# Minibinder design review: RuvC

The target was the Holliday junction nuclease RuvC.

Target sequence: MSSAKPIRVLAFDTSMTCPGVAIIEVRNRKPTIKALSHVKPNPSRSHAHRAEVIEGWAMMFLDKNCPRDGFDYVVREDFAGKTSTSNYPVLAAWNACERATSRFGLSFDKYWKTPTAKQPQLGIPATTVKSMVAGSGKAEKDELQASVRRMTGYTGEFANFDESDAAAIGLAWLIHEGLIDKPKEDDK

Starting binder: SEENLPFDLFEIFDKAENGDDSDETKRKFRNALRYMMKKIAIYFRDALEQEPDPKYRKILDTVESLLKILKNPGLSIEEQLEVIRKVLASV

Predicted starting complex, target first:
């Protein structure tokens, strides 16, 4: 038990408004939350400025929390919708997080919905995260956070839903990879 | 650009901790630290614009002082890094 290397996931809930990040470790198929953070860039500043704030935040988080043997997965939630100018802020935030992770030698994993999919997605869809972790693609943020607590045994504070959303993204990825089980209790 | 930062900051930090004292490794680490401190300063300035925080103010003042040291042409890279190490150990 104590000699086995854990599986480690770095997960981002990436947005321009309030991105969150989580580190999840898995030992004996039991996930635990090891670190959480979020940032609220000043909304009165340009997207370029806010992206620099996000990059600095991610670099500080990684400097403090990146284990010497790295992560098995680096993951994010996919963005919703089609290409439009309304997606620019989320893509700028994606770039900021990619700049930070790449400086630590990390690259974001691609999401393969099935082994025979023709092409991957750059992140796991939000409805898939909710379905896997909370049992419903329509789960409310409270329900998702509660399920994150049950799955991980986490008793600390989540500063906001962006931190628990980041943890949920990591858990959904682990379920998708078959490394942990879906929650057994399906409360409506 | 002369501010071409080295890739894999994690690896450079590990080498510095393990006592690799080559001039190349020290320069890469100093440049990486300068880049990181610039981004950290932006983060704390942004936070302080939104809400006063005495702890954040002290951190920002420290980071800005470290940036001045990292840009000081009168100090060798070794001198710059030694001052930084002492300040970071005291926080």
């Amino acid at each position: 038990m104590s000699s086995a290397k854990p599986i480690r996931v770095l997960a981002f809930d990436t947005s321009m408004t309030c991105p969150g990040v989580a580190i999840i470790e898995v030992r004996n198929r039991k996930p635990t939350i090891k670190a959480l953070s979020h940032v609220k860039p000043n909304p009165s500043r340009s997207h370029a400025h806010r992206a620099e704030v996000i990059e600095g935040w991610a670099m500080m988080f990684l400097d403090k929390n990146c284990p010497r043997d790295g992560f098995d997965y680096v993951v994010r939630e996919d963005f919703a919708g089609k290409t439009s100018t309304s997606n620019y802020p989320v893509l700028a935030a994606w770039n900021a997080c990619e700049r930070a992770t790449s400086r630590f030698g990390l690259s974001f994993d691609k999401y393969w919905k099935t082994p025979t999919a023709k092409q991957p997605q750059l992140g796991i869809p939000a409805t898939t995260v909710k379905s896997m972790v909370a049992g419903s693609g329509k789960a409310e943020k409270d329900e998702l956070q509660a399920s994150v607590r049950r799955m991980t045994g986490y008793t600390g504070e989540f500063a906001n839903f962006d931190e628990s959303d980041a943890a949920a993204i990591g858990l959904a990825w682990l379920i998708h990879e078959g490394l942990i089980d879906k929650p057994k209790e399906d409360d409506k | 650009s002369e501010e071409n930062l080295p890739f894999d900051l994690f690896e450079i930090f590990d080498k510095a901790e393990n006592g690799d004292d080559s001039d190349e490794t020290k320069r890469k680490f100093r440049n990486a630290l300068r880049y990181m401190m610039k981004k950290i300063a932006i983060y704390f300035r942004d936070a302080l614009e939104q809400e006063p925080d005495p702890k954040y103010r002290k951190i920002l003042d420290t980071v800005e002082s470290l940036l001045k040291i990292l840009k000081n042409p009168g100090l060798s890279i070794e001198e710059q890094l030694e001052v930084i190490r002492k300040v970071l150990a005291s926080v």

Nothing here was measured; every structure and outcome is a computed prediction.

## 1. p.Phe29Leu

Binder Phe29, in helix 2, had no consistent contact with the target. Assessment of p.Phe29Leu placed its predicted binding above the starting design's, and it became the parent for subsequent variants. Leu29 made no lasting contact either, so its contacts did not explain the gain.

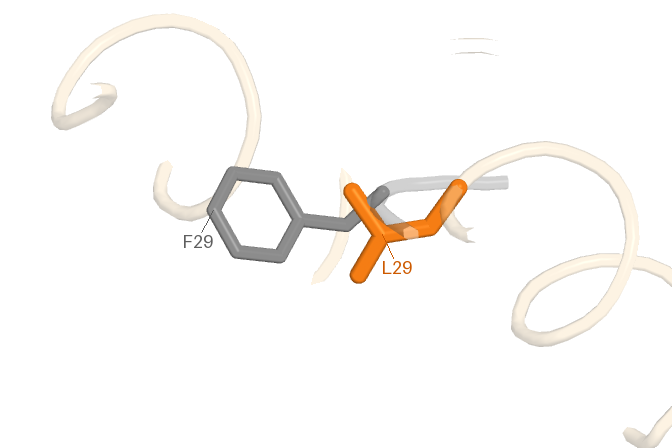
The p.Phe29Leu swap, with the old side chain gray and the new one orange; target residues, blue when drawn, are too distant to appear. These views use one predicted model apiece and draw its polar contacts as dashes; the text counts only contacts that most of the models share.

## 2. p.Asp46Leu

In helix 2, binder Asp46 lay against target Pro41, Asn42, His49 and Val53, hydrogen-bonding to His49 and the Asn42 backbone. The short version for p.Asp46Leu: far worse predicted binding, and the parent stayed. The binder docked differently, with Leu46 against target Ile7, probably because leucine's side chain could not form the anchoring hydrogen bonds.

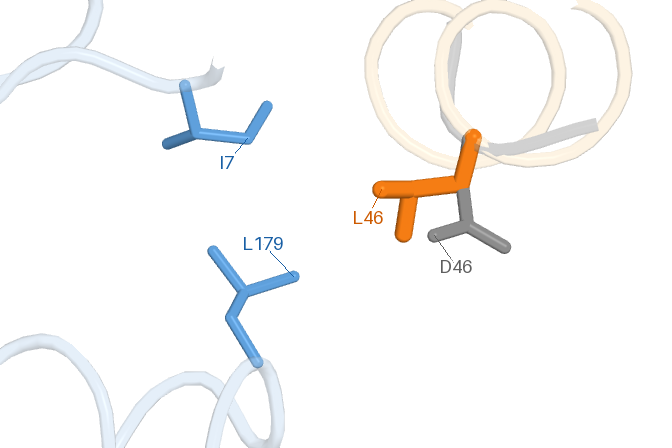
The p.Asp46Leu swap with target Ile7 and Leu179, the parent overlaid on the variant's pose.

## 3. p.Tyr35Glu

Binder Tyr35, in helix 2, hydrogen-bonded to target Glu55 and rested on Glu55, Met59 and Arg103. With p.Tyr35Glu installed, the binder was predicted to be about equivalent, and the swap was dropped. Glu35 only grazed target Arg103, suggesting that the ring's contacts were dispensable in this parent.

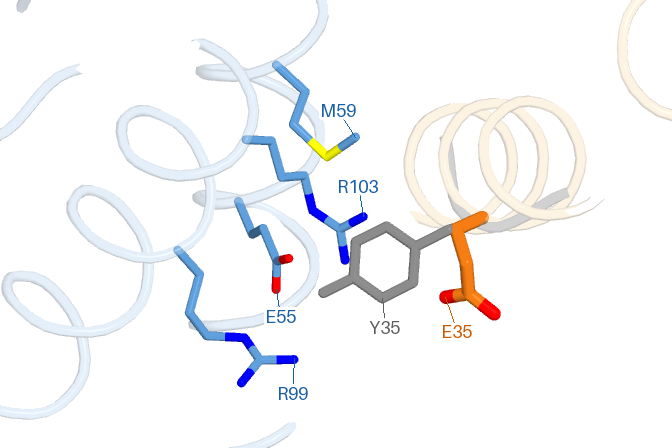
The p.Tyr35Glu swap beside target Glu55, Met59, Arg99 and Arg103.

## 4. p.Asp46Asn

This swap put a neutral amide in place of the binder carboxylate that bonded to target Asn42 and His49. Modelling placed p.Asp46Asn far below the parent, which was retained. No reliable binding arrangement emerged. Asparagine is nearly the same size as aspartate, so the charge or the paired acceptor oxygens probably mattered.

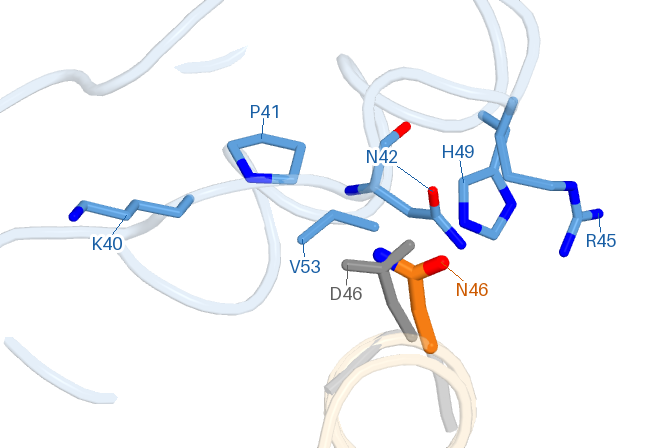
The p.Asp46Asn variant overlaid on the parent's pose, near target Asn42, Arg45, His49 and Val53.

## 5. p.Leu9Phe/p.Ile42Lys

Binder Leu9, in helix 1, made a backbone hydrogen bond to target Asp63, while Ile42, in helix 2, lay against target Glu52 and Val53. In short, the pair gave far worse predicted binding and was discarded. The binder could not be placed with confidence. Lysine may have spoiled nonpolar packing, or phenylalanine may have crowded helix 1; neither was tried alone.

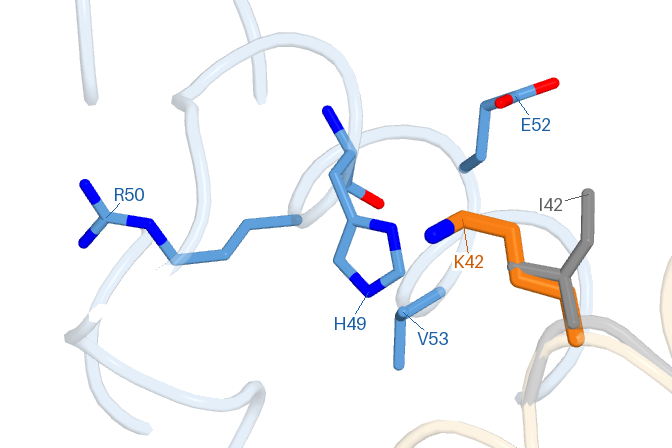
The p.Ile42Lys swap overlaid on the parent's pose, near target His49, Arg50, Glu52 and Val53.

## 6. p.Asp46Tyr

Here an aromatic ring replaced binder Asp46, the hydrogen-bond partner of target Asn42 and His49. With p.Asp46Tyr installed, the binder was expected to be far inferior, and the parent stood. No dependable pose was found. Like leucine and asparagine, tyrosine lacked the carboxylate this site appeared to need.

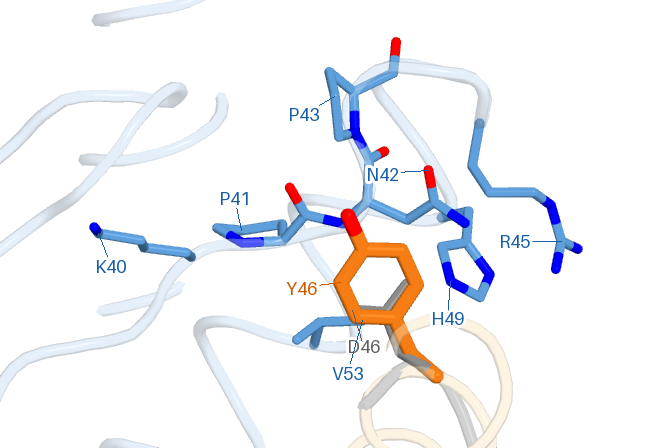
The p.Asp46Tyr variant overlaid on the parent's pose, near target Pro41, Asn42, His49 and Val53.

## 7. p.Ile84Tyr/p.Val91Tyr

Neither binder Ile84, in helix 4, nor the C-terminal Val91 touched the target consistently. Predicted binding put the double swap above the parent, and both tyrosines were carried forward.

Each contacted and hydrogen-bonded to target Asp63, and Tyr91 also lay against target Met60. Binder residues 6 to 8 left that patch, while Phe7 met target Arg103, and Leu9 met target Phe104 and bonded backbone to backbone with Arg103. The tyrosines' reach and hydroxyl groups plausibly extended the interface, but neither swap could be credited alone.

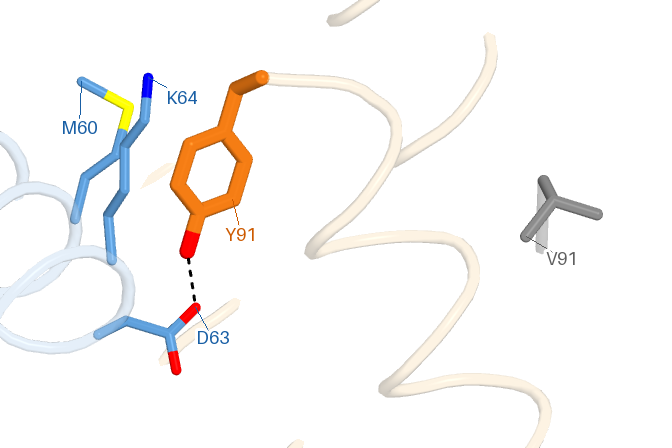
The p.Val91Tyr swap with target Met60, Asp63 and Lys64, the earlier binder overlaid on the variant's pose.

## 8. p.Ile40Leu/p.Leu88Lys

Binder Ile40, in helix 2, touched target Met60, and Leu88, in helix 4, touched target Asp63. The short version: little predicted change in binding, and neither swap was kept. Both contacts survived, Lys88 bonded to the Asp63 backbone, and binder Tyr43 reached target Gly56. The additions apparently brought no net benefit.

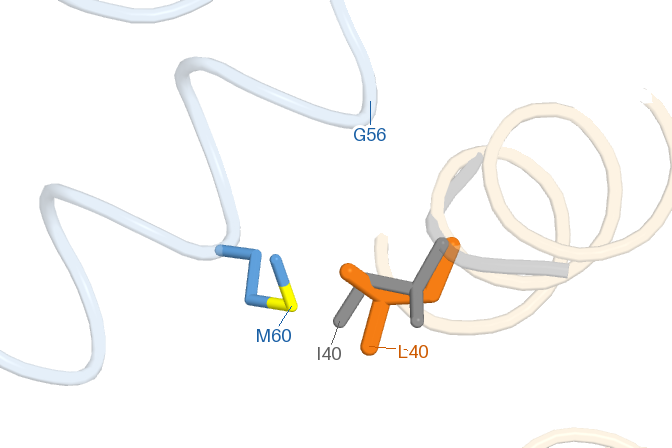
The p.Ile40Leu swap beside target Gly56 and Met60.

## 9. p.Leu5Glu

Leu5, in the binder's N-terminal loop, only brushed target Arg103. Carrying p.Leu5Glu, the binder was predicted to match the parent, which stayed. Glu5 made a backbone hydrogen bond to Arg103, an interaction unlikely to require a particular side chain.

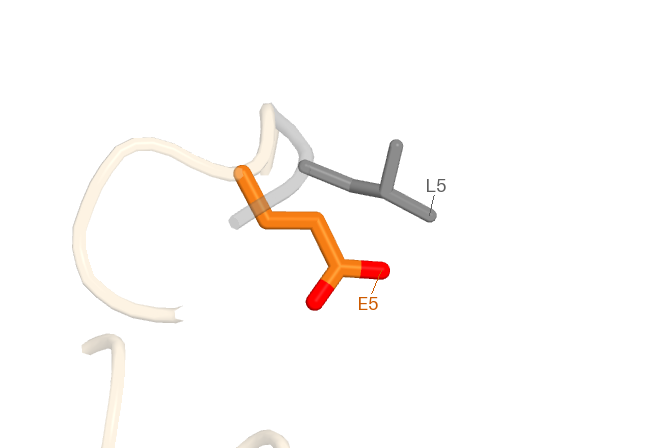
The p.Leu5Glu swap, with no target residue near enough to draw.

## 10. p.Ile40Val

This swap trimmed one carbon from binder Ile40, which sat against target Met60. Modelling placed p.Ile40Val level with the parent, and it was set aside. Val40 still reached Met60, so a smaller hydrophobic residue seemed sufficient.

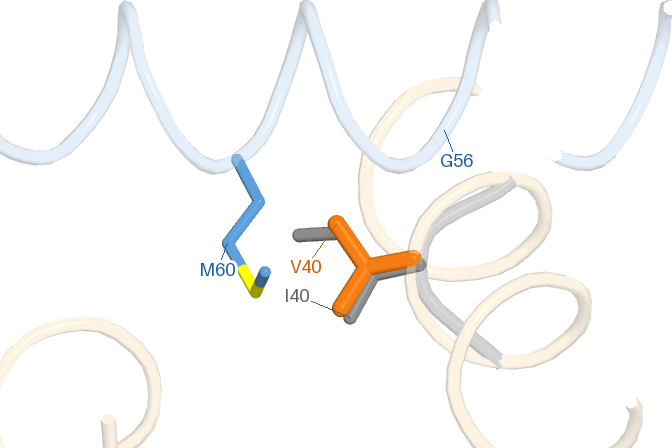
The p.Ile40Val swap beside target Gly56 and Met60.

## 11. p.Ile42Leu

Binder Ile42, resting on target Glu52 and Val53, was exchanged for its isomer. In brief, binding was expected to stay about the same, and the parent remained. Leu42 kept both contacts, probably supplying similar nonpolar surface. Binder Lys39 lost its packing against target Met59, but also its proximity to the like-charged target Arg99.

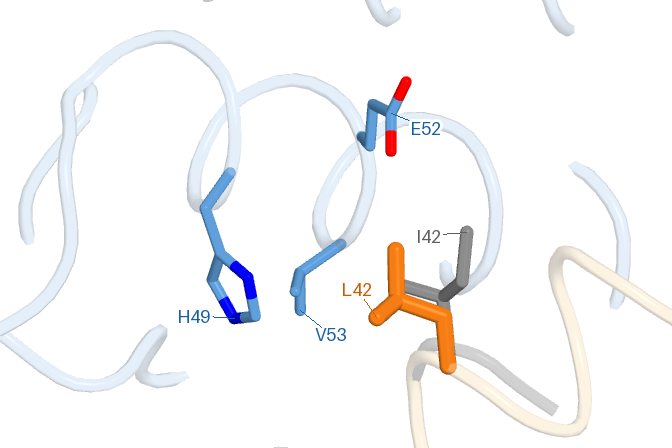
The p.Ile42Leu swap beside target His49, Glu52 and Val53.

## 12. p.Met36Leu

Binder Met36, in helix 2, lay across target Met59 and Asp63. With p.Met36Leu in place, predicted binding was equivalent, and methionine was retained. Leu36 kept only Met59, and binder Tyr91 lost its packing against Asp63. New contacts from binder Asp46 to target His49 and from binder Leu88 to target Lys64 may have compensated.

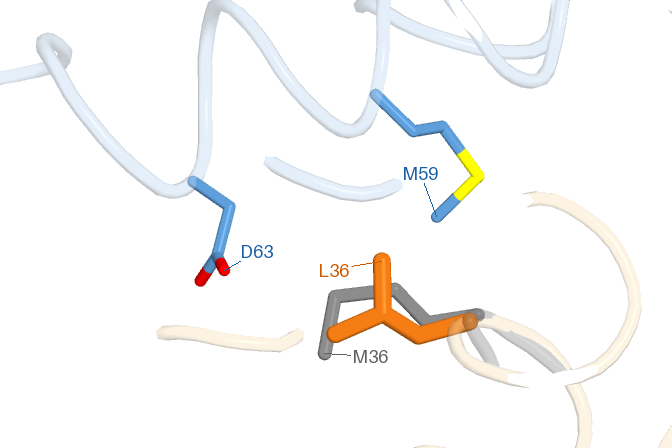
The p.Met36Leu swap beside target Met59 and Asp63.

## 13. p.Lys39Ala/p.Tyr84Arg

Binder Lys39, in helix 2, formed salt bridges with target Glu52 and Glu55, touched Met59 and sat near Arg99; binder Tyr84 hydrogen-bonded to target Asp63. The pair's computed binding was level with the parent's, and it was not adopted.

Ala39 merely skimmed target Gly56 and Met59, while Arg84 formed a salt bridge with Asp63. That bridge, and relief from repulsion by Arg99, may have offset the lost ones.

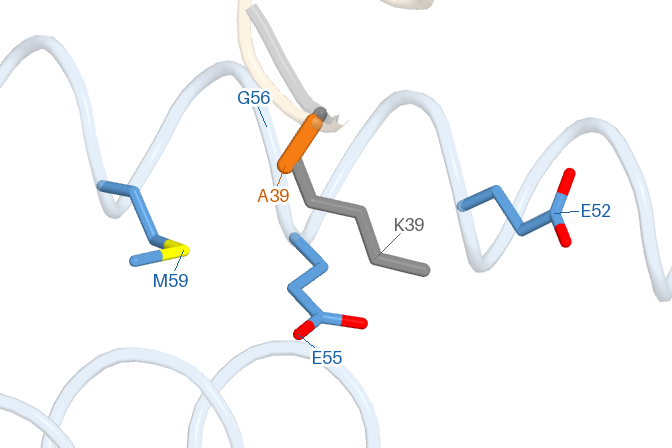
The p.Lys39Ala swap beside target Glu52, Glu55, Gly56 and Met59.

## 14. p.Ile40Met

A flexible, unbranched side chain replaced binder Ile40 against target Met60. The short version for p.Ile40Met: no appreciable change predicted, so the parent stayed. Met40 held the same contact, as leucine and valine had, suggesting that hydrophobicity mattered more here than shape.

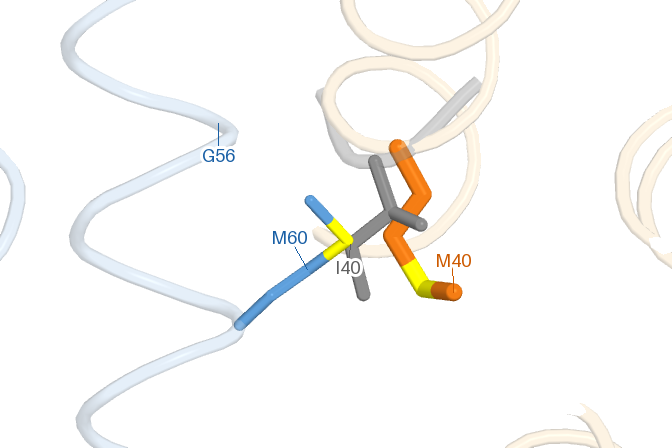
The p.Ile40Met swap beside target Gly56 and Met60.

## 15. p.Asp8Asn/p.Leu70Ala

Binder loop residue Asp8 lightly touched target Arg103, Phe104 and Gly105, while Leu70, in helix 3, had no regular target partner. With both swaps installed, the binder was modelled as equivalent, and neither was kept. Asn8 made the same glancing contacts and Ala70 gained none, so both positions seemed peripheral to binding.

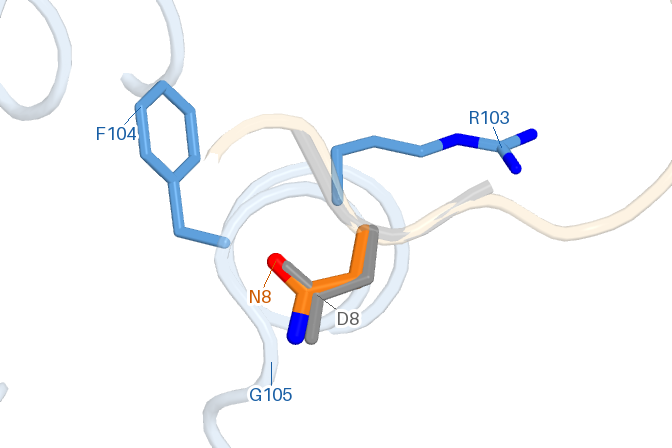
The p.Asp8Asn swap beside target Arg103, Phe104 and Gly105.

## 16. p.Lys39Asn/p.Gln50Tyr

Binder Lys39 paired with target Glu52 and Glu55; Gln50, farther along helix 2, bonded to the target Lys40 backbone and touched Asn42. Predicted binding fell below that of the parent, which was retained.

Asn39 touched target Met59 and Tyr50 touched Asn42, but the salt bridges and hydrogen bond were gone. Losing Lys39 had been tolerated in variant 13, which cast suspicion on the Gln50 swap, although neither variant isolated a single change.

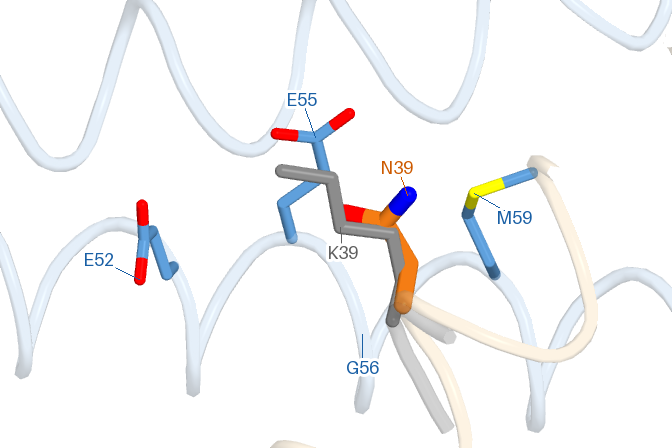
The p.Lys39Asn swap beside target Glu52, Glu55, Gly56 and Met59.

## 17. p.Phe13Leu

Binder Phe13, in helix 1, made only marginal contact with target Arg68. The short version for p.Phe13Leu: better predicted binding, and it became the parent. Leu13 settled against Arg68, while binder Tyr43 gained target Gly56 and binder Asp46 lost target Pro41. The smaller side chain probably fitted the arginine more closely.

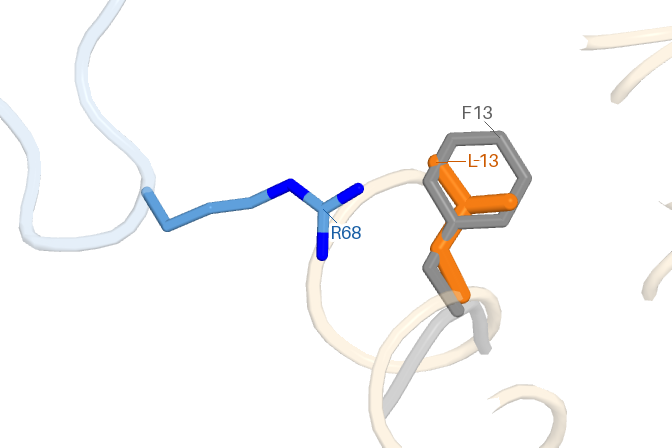
The p.Phe13Leu swap beside target Arg68.

## 18. p.Leu5Phe

In this parent, binder Leu5 made a backbone hydrogen bond to target Arg103. With p.Leu5Phe installed, expected binding was about equal, and leucine stayed. Phe5 only brushed Arg103, while binder Tyr91 gained a backbone hydrogen bond to target Lys64. As with glutamate, the side chain at position 5 seemed to matter little.

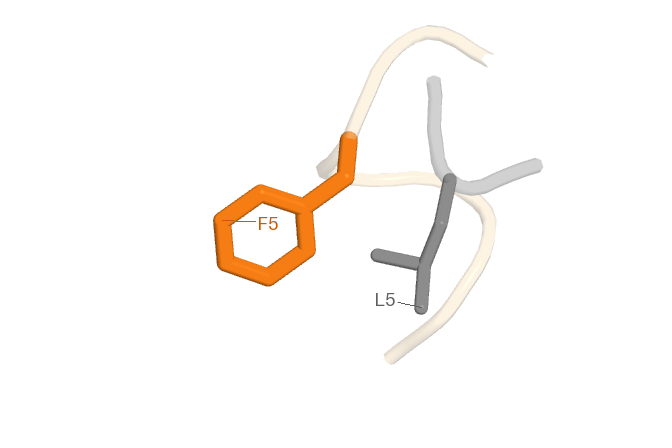
The p.Leu5Phe swap, with no target residue near enough to draw.

## The resulting design and the target's preferences

Variant 17 was the best overall, carrying p.Phe13Leu/p.Phe29Leu/p.Ile84Tyr/p.Val91Tyr. Its predicted binding was far better than the starting design's, and its interface was modelled with confidence.

Final binder: SEENLPFDLFEILDKAENGDDSDETKRKLRNALRYMMKKIAIYFRDALEQEPDPKYRKILDTVESLLKILKNPGLSIEEQLEVYRKVLASY

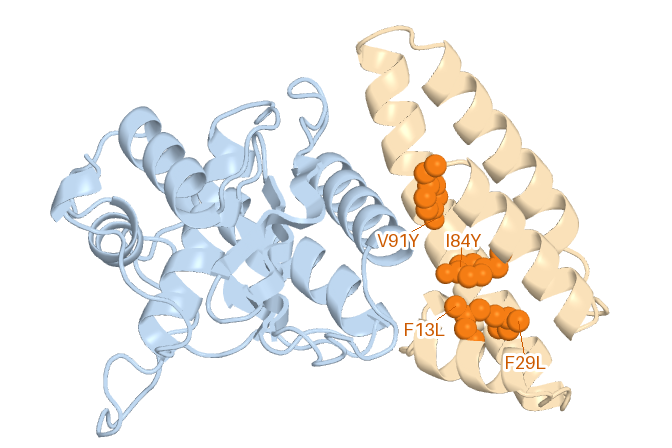
The whole final complex, with the target pale blue, the binder pale orange and side chains differing from the start as orange spheres.

The predictions favored an interface built on binder helix 2, above all an aspartate at position 46 bonding to target Asn42 and His49. Binder Glu49 and Gln50 added polar contacts to the target loop from Lys40 to Arg45. Binder Ile40 and the unvaried Tyr43 and Phe44 covered target Met60. Position 40 accepted every hydrophobic residue tried, and position 42 took isoleucine or leucine. Binder Tyr35 and Lys39 seemed more replaceable than their contacts suggested.

Outside that core, the predictions favored tyrosines together at binder positions 84 and 91, facing target Asp63, and leucine at 13 against target Arg68, which also formed salt bridges with binder Asp14 and Glu17. Leucine at binder position 29 was preferred without any lasting contact.

The changes to avoid, on these predictions, were replacing binder Asp46, even with asparagine, combining Phe9 with Lys42 and, less severely, combining Asn39 with Tyr50.